# Side-chain swaps in a minibinder against a HicB antitoxin

The target was a bacterial HicB family antitoxin from a type II toxin-antitoxin system.

Target sequence: MSHAPDEPEAIRDLAYYEAVPYLLVIESVERGGEWLRRAEYPELAGCAAEAHSAVEAMEKLEQERLRLLRQLWDRGAPIPVPRPPLSSAVAR

Starting minibinder: QKIIIRIKFYLGGTLIEIIIELDKSKKRKKGKPLKFRVYIRAIGKDPNKYLKMVVKLIDKIIELLQ

All structures and binding effects described here were computed, not measured.

## The binder's third strand and its surroundings

The first variant was L22I+I43E. Binder Leu22 had no lasting contact, while Ile43 lay against target Pro21 and Pro85. With both swaps in place, the binder was predicted to match the starting design, which remained the incumbent, the design to beat and build on. Glu43 only grazed target Leu86, so the isoleucine's packing seemed dispensable.

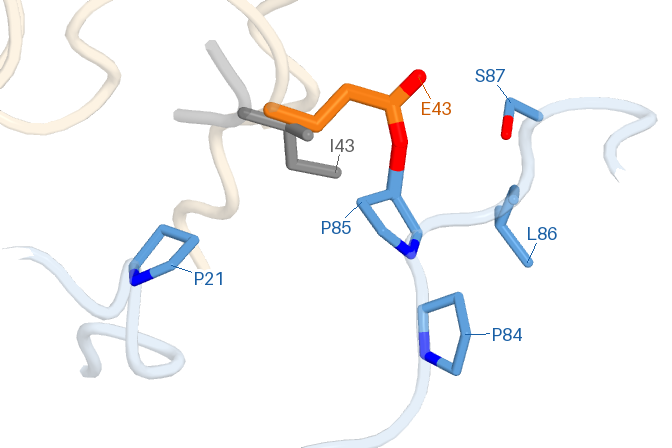
I43E near target Pro21, Pro85 and Leu86, with the old side chain gray, the new one orange and target residues blue. Dashes in these pictures mark polar contacts in a single prediction; a bond that most other predictions lack is treated as absent in the text.

In P33I+R37Q, binder Pro33 had rested on target Trp35, and binder Arg37 had met target Val25 and formed a salt bridge with Glu27. Following these swaps, the binder was expected to bind more weakly. Ile33 kept the tryptophan contact, while Gln37 hydrogen-bonded to target Glu27 but left Val25. Losing the charge pair was a plausible cause.

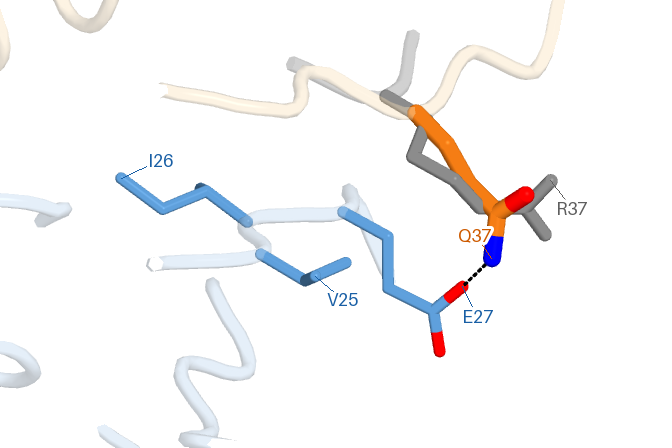
R37Q beside target Val25 and Glu27.

Next came E17D+F36Y+Q66T. Binder Glu17 had touched target Pro85, Phe36 had covered target Ile26, Glu27, Ser28 and Arg37, and Gln66 had no regular partner. For this variant, the computed strength of binding persisted. Asp17 merely brushed target Leu86. Tyr36 kept most of the ring's contacts and hydrogen-bonded to target Arg37, suggesting that either aromatic residue fitted.

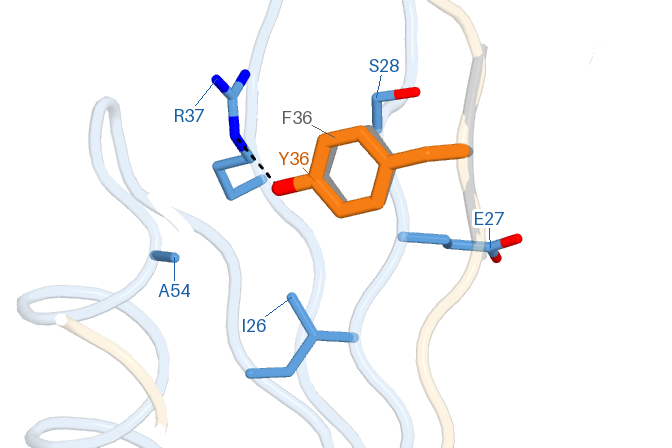
F36Y among target Ile26, Ser28 and Arg37.

K35D+A42N+D59Q replaced two lightly engaged binder residues, Lys35 and Ala42, along with Asp59, which had touched target Ala54 and formed a salt bridge with target Arg37. The predicted consequence was that binding worsened. Asp35 hydrogen-bonded to target Ser28, but the binder shifted and its Phe36 lost its backbone bonds to that serine. Neutral Gln59 could not keep the salt bridge, and either loss may have contributed.

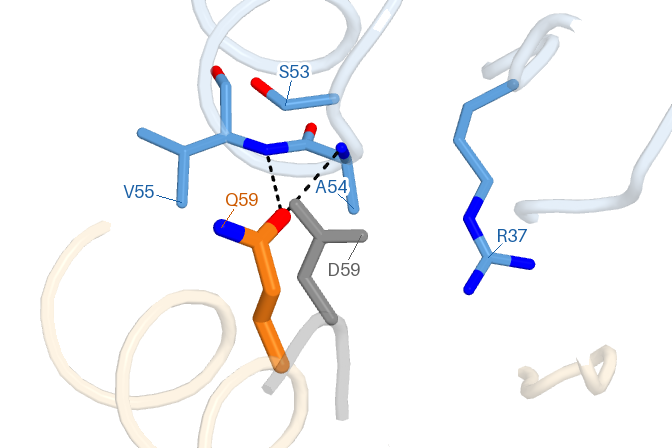
D59Q near target Arg37, Ala54 and Val55.

## The loop beside target Trp35 and the paired strands

P33F+L34Y put aromatic rings where binder Pro33 had met target Trp35 and Leu34 had skimmed target Ser28. Modelled binding stayed put. The rings found no new partners, which may explain why the extra bulk bought nothing. Binder Asp59 lost its salt bridge here too, so that pair appeared inessential.

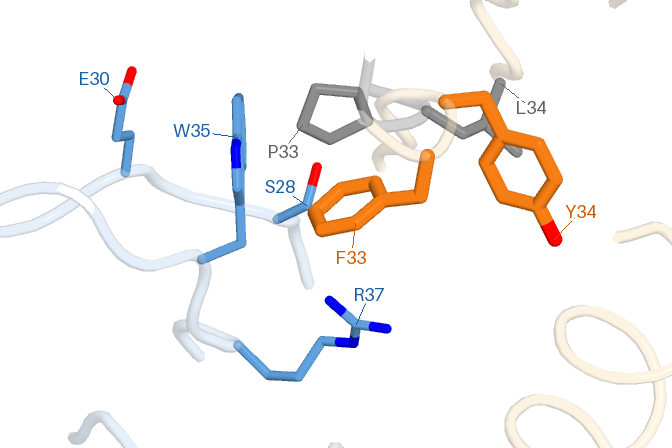
P33F+L34Y near target Ser28 and Trp35.

In K35R+Q66K, binder Lys35 had only grazed target Ser28 and Trp35, and Gln66 had been free. In the model, this variant engaged the target as strongly as the incumbent did. Arg35 settled against target Trp35, a common pairing of cation and aromatic ring, but the binder's Asp59 salt bridge was again absent.

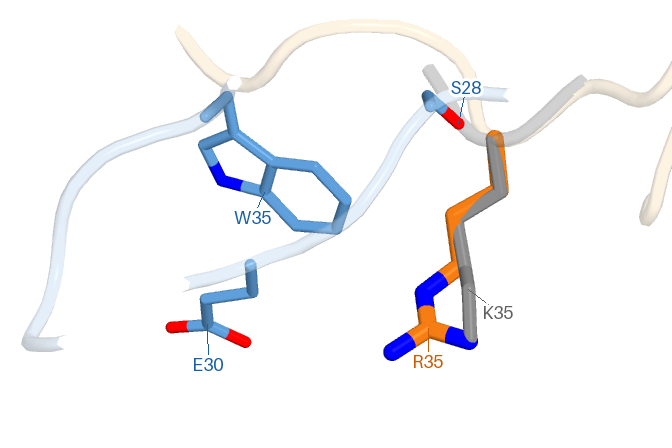
K35R beside target Ser28, Glu30 and Trp35.

R37Q+K52E removed the binder's salt bridge to target Glu27 and reversed the charge of Lys52, which had lain on target Met58. With these swaps, the binder was predicted to underperform the incumbent. Glu52 touched target Val55 and Met58 but sat near target Glu59, a likely source of repulsion. The repeated setback with Gln37 also pointed to the arginine's value.

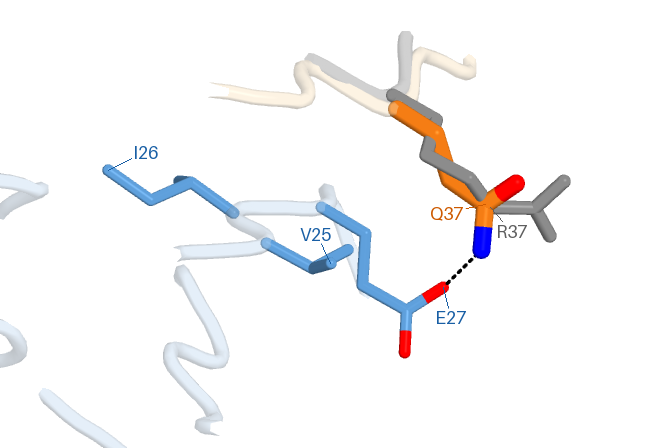
R37Q across from target Val25, Ile26 and Glu27.

L34M+Q66E altered binder Leu34, in faint contact with target Ser28, and the unengaged Gln66. Afterward, the binder was expected to bind as strongly as before. Met34 and Glu66 only brushed target Ser28 and Arg37, respectively, so both positions seemed peripheral.

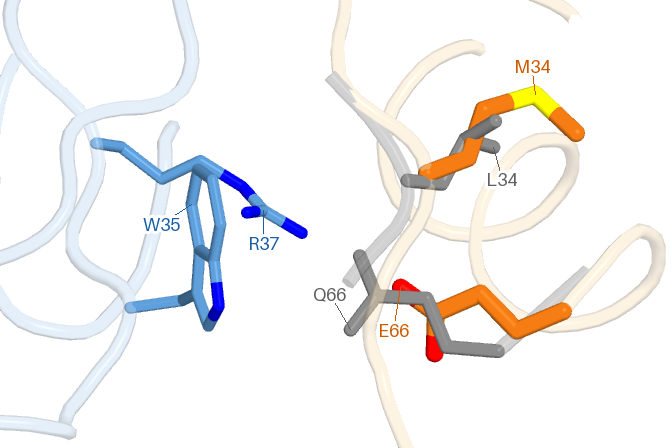
L34M+Q66E with target Trp35 and Arg37.

In V38K+V55Y, binder Val38 had paired its backbone with target Ile26, and binder Val55 had nestled among target Ile26, Ala54, Val55 and Met58. For this variant, predicted binding strength shrank sharply. Lys38 kept the backbone bond, but binder Phe36 lost its packing on target Ile26 and Glu27 and its backbone pairing with Ser28. The bulky Tyr55 may have crowded that region, though the added charge could have shared the blame.

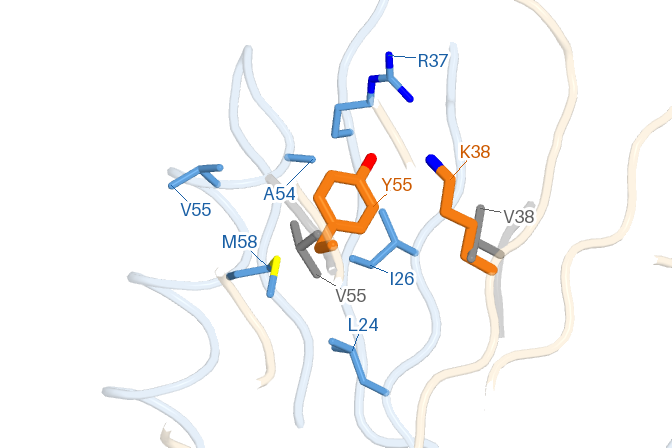
V38K+V55Y around target Ile26, Ala54 and Met58.

L34M+F36Y+I62V changed the binder's peripheral Leu34, its Phe36 over target Ile26 and Arg37, and Ile62, which had no stable contact. The computed result was that binding held. Tyr36 again hydrogen-bonded to target Arg37 and preserved the backbone pairing with Ser28, so its hydroxyl seemed tolerated without clear benefit.

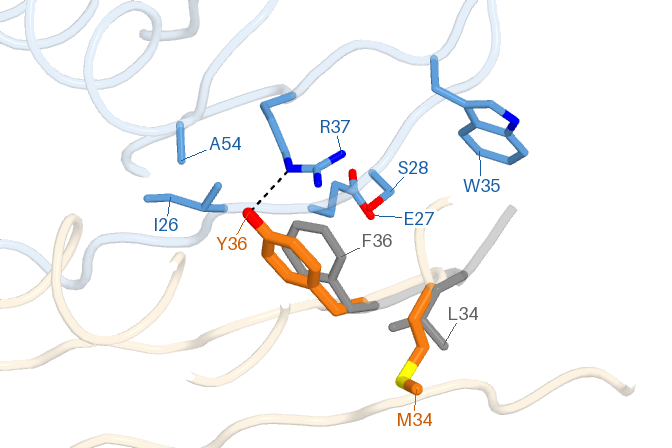
L34M+F36Y near target Ile26, Ser28, Trp35 and Arg37.

## The helix face and the strand beside it

In E17N+V38A+N48Q, binder Glu17 had touched target Pro85, Val38 had paired with target Ile26, and Asn48 had hydrogen-bonded to target Glu62. Predicted binding went up, and this variant became the incumbent. Asn17 made no lasting contact, and Ala38 kept the backbone bond. The longer Gln48 hydrogen-bonded to target Tyr41 and lay against Glu62 and Arg65. That reach may have helped, although no variant isolated it.

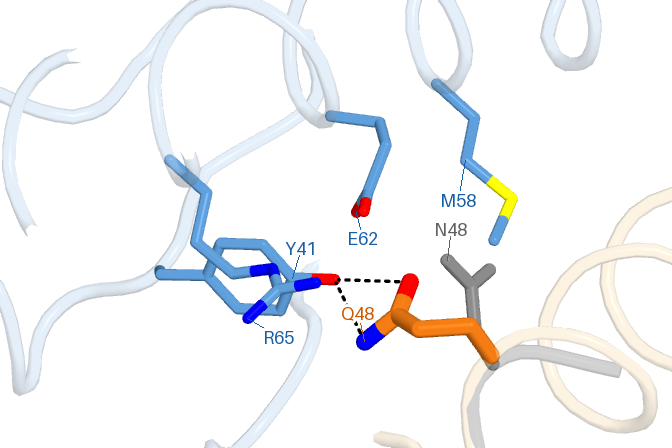
N48Q among target Tyr41, Glu62 and Arg65.

A42I+V55M+D59W enlarged three binder residues: Ala42 at the edge of target Pro21, Val55 on target Ile26, Ala54 and Met58, and Asp59 opposite target Arg37. In the model, this variant engaged the target less strongly than the incumbent did. Trp59 leaned on target Arg37 without a charge pair, and neither it nor Met55 retained contact with target Ala54. The added bulk probably seated the helix less well.

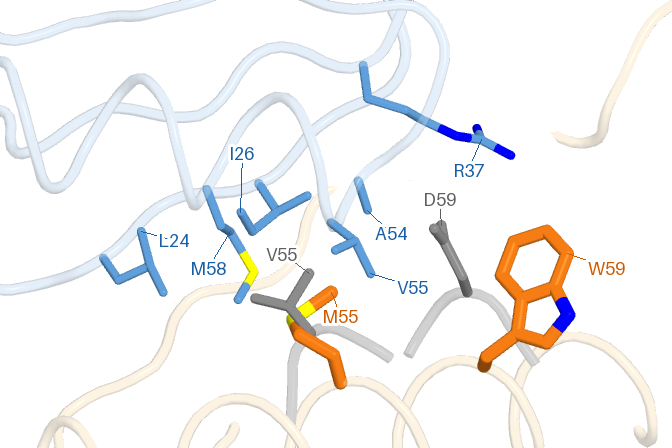
V55M+D59W near target Ile26, Arg37, Ala54 and Met58.

In I40R+K52R, binder Ile40 had both packed against and backbone-bonded to target Leu24, while Lys52 had rested on target Met58. With both arginines in place, the binder was predicted to fall far short of the incumbent. It could not be placed reliably, so no contacts were available to explain why. A charge forced against nonpolar target Leu24 seemed a likelier cause than the conservative swap at 52.

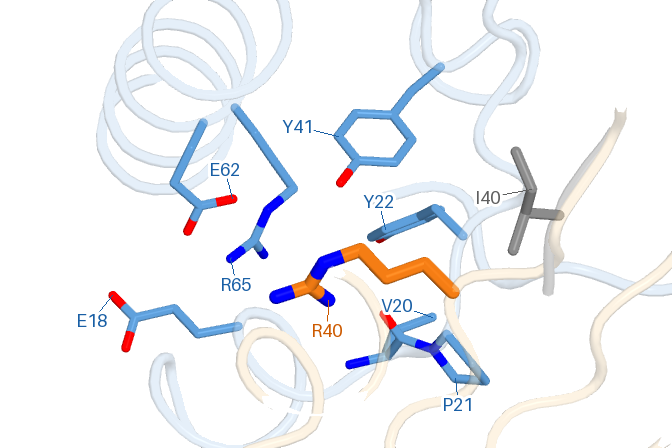
I40R overlaid on the earlier design's pose, near target Pro21, Tyr22, Tyr41 and Glu62.

L34I+R41F changed the binder's peripheral Leu34 and its Arg41, which had touched target Leu23, bonded to the backbone of target Pro21 and formed a salt bridge with target Glu43. Following these swaps, expected binding was about as strong as before. Phe41 lay against target Leu23 and Arg83, perhaps making up in packing for the lost polar bonds.

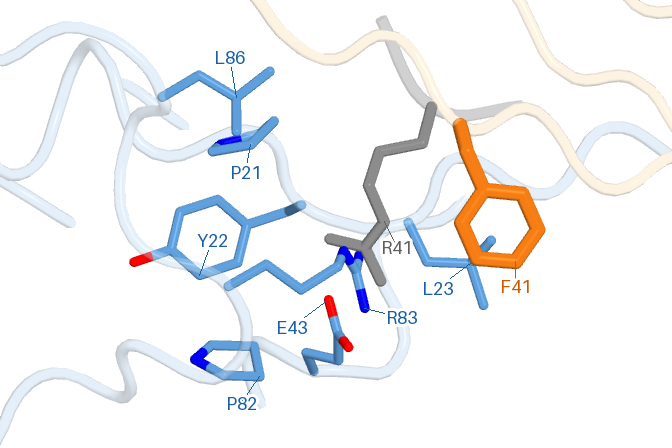
R41F among target Pro21, Leu23, Glu43 and Arg83.

In I43E+K52L, binder Ile43 had contacted target Pro21, and Lys52 target Met58. For this variant, the predicted strength of binding grew, making it the incumbent. Both new residues kept those partners, and binder Leu51 gained contact with target Tyr41. Leucine plausibly suited the nonpolar methionine better than lysine had. I43E had appeared earlier without benefit, which hinted at Leu52 without proving its role.

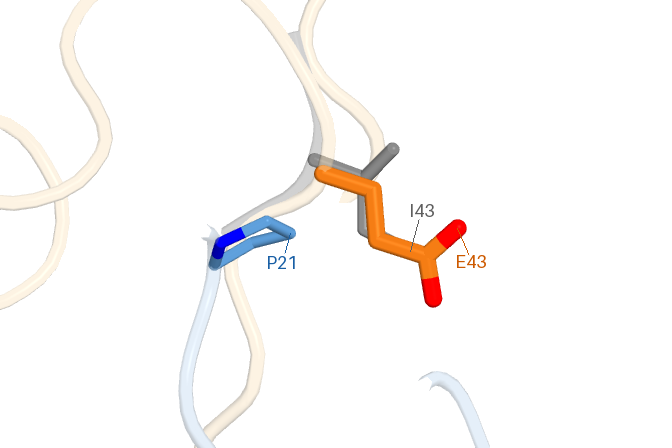
I43E beside target Pro21.

## Around target Leu24 and Ile26

I40K+P47I replaced binder Ile40, the partner of target Leu24, and Pro47, which had skimmed target Ala19. The computed consequence was that binding worsened greatly. Ile47 reached target Pro21, but Lys40 lost the backbone bond and scarcely met target Leu24, which binder Leu51 also left. As with arginine, a charge at position 40 seemed ill suited to this nonpolar patch.

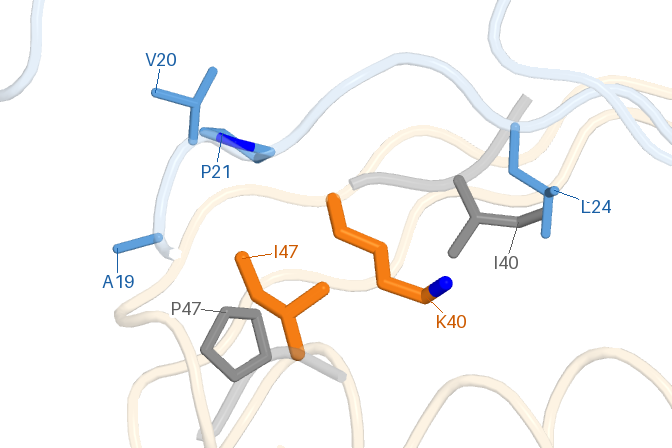
I40K+P47I near target Ala19, Pro21 and Leu24, with the old binder overlaid on the new pose.

In K35P+R41P+L51K, binder Lys35 had lain on target Trp35, Arg41 had bonded to target Pro21 and Glu43, and Leu51 had covered target Leu24 and Tyr41. Modelled binding went down steeply. Lys51 bonded to target Tyr41 and Glu62, but left Leu24 and approached the like charge of Arg65. Binder Pro41 kept only the contact with target Leu23. Lost nonpolar packing and a proline within the strand were both plausible causes.

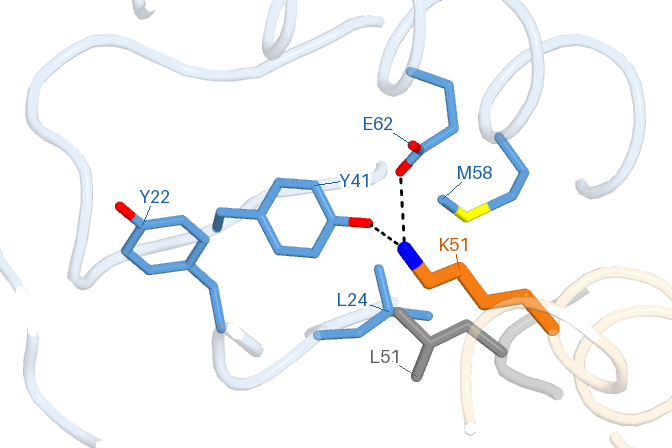
L51K among target Leu24, Tyr41, Met58 and Glu62.

E43Q+V55F changed binder Glu43, on target Pro21, and binder Val55, on target Ile26, Ala54 and Met58. This variant was predicted to engage the target far less strongly than the incumbent did. Gln43 kept its contact and Phe55 touched more residues than valine had, while binder Leu51 moved from target Tyr41 to Met58. The contacts alone did not explain so large a drop, but crowding would fit every enlargement tried at position 55.

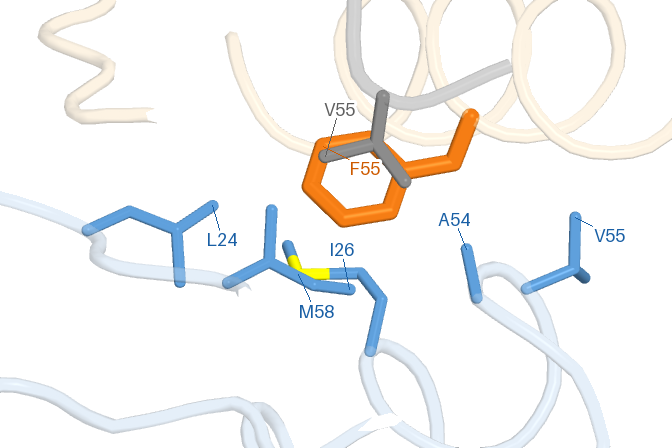
V55F against target Leu24, Ile26, Ala54 and Met58.

In R37P+L51I, binder Arg37 had engaged target Val25 and Glu27, and Leu51 target Leu24 and Tyr41. With these swaps in place, the modelled binder appeared to underperform the incumbent by a wide margin. Pro37 had no stable partner, and Ile51 lay on target Leu24, Val25, Ile26 and Met58. The strand pairing slipped by two residues, joining binder Ile40 to target Ile26 and binder Ala42 to target Leu24. Proline, a poor fit for strands, probably encouraged the slip.

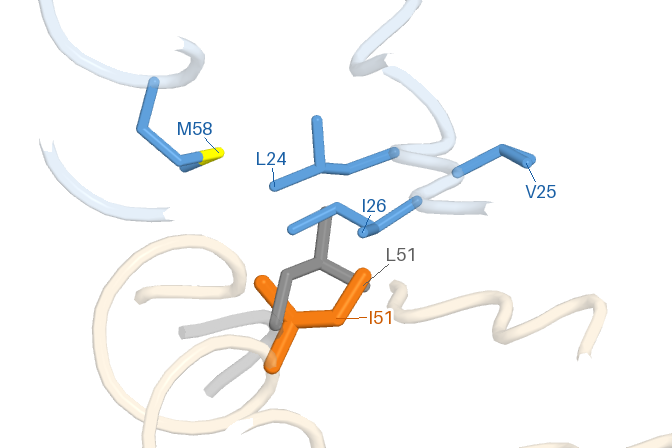
L51I near target Leu24, Ile26 and Met58, with the old binder overlaid on the new pose.

## The whole interface

The best design carried E17N+V38A+I43E+N48Q+K52L. It was predicted to bind better than the start, and its interface was modelled with confidence.

Final sequence: QKIIIRIKFYLGGTLINIIIELDKSKKRKKGKPLKFRAYIRAEGKDPQKYLLMVVKLIDKIIELLQ

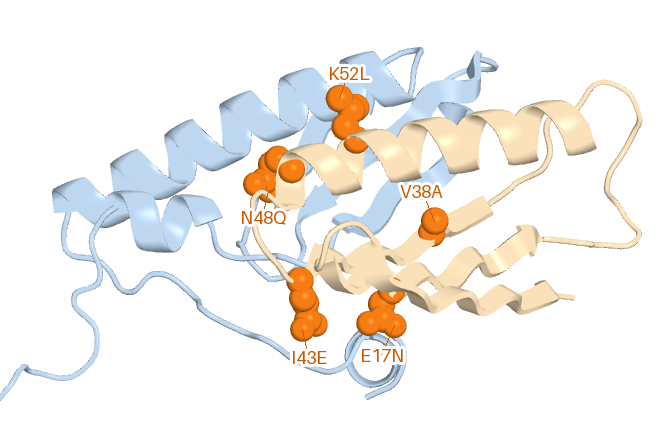
The final complex, with the target pale blue, the binder pale orange and side chains that differ from the start as orange spheres.

The predictions favored a binder strand whose positions 36, 38 and 40 paired with the backbone of target Ser28, Ile26 and Leu24. Along it, they favored phenylalanine or tyrosine at 36, arginine at 37 facing target Glu27, a small residue at 38 and nonpolar isoleucine at 40. On the binder's helix, the preferred set was Gln48 reaching target Tyr41, Leu51 on target Leu24, Leu52 on target Met58 and a compact Val55.

Binder positions 34 and 66 tolerated varied side chains. Although swaps were always tested in groups, the predictions argued against positive charge at 38, 40 or 51, an acid at 52, extra bulk at 55 and proline in the pairing strand.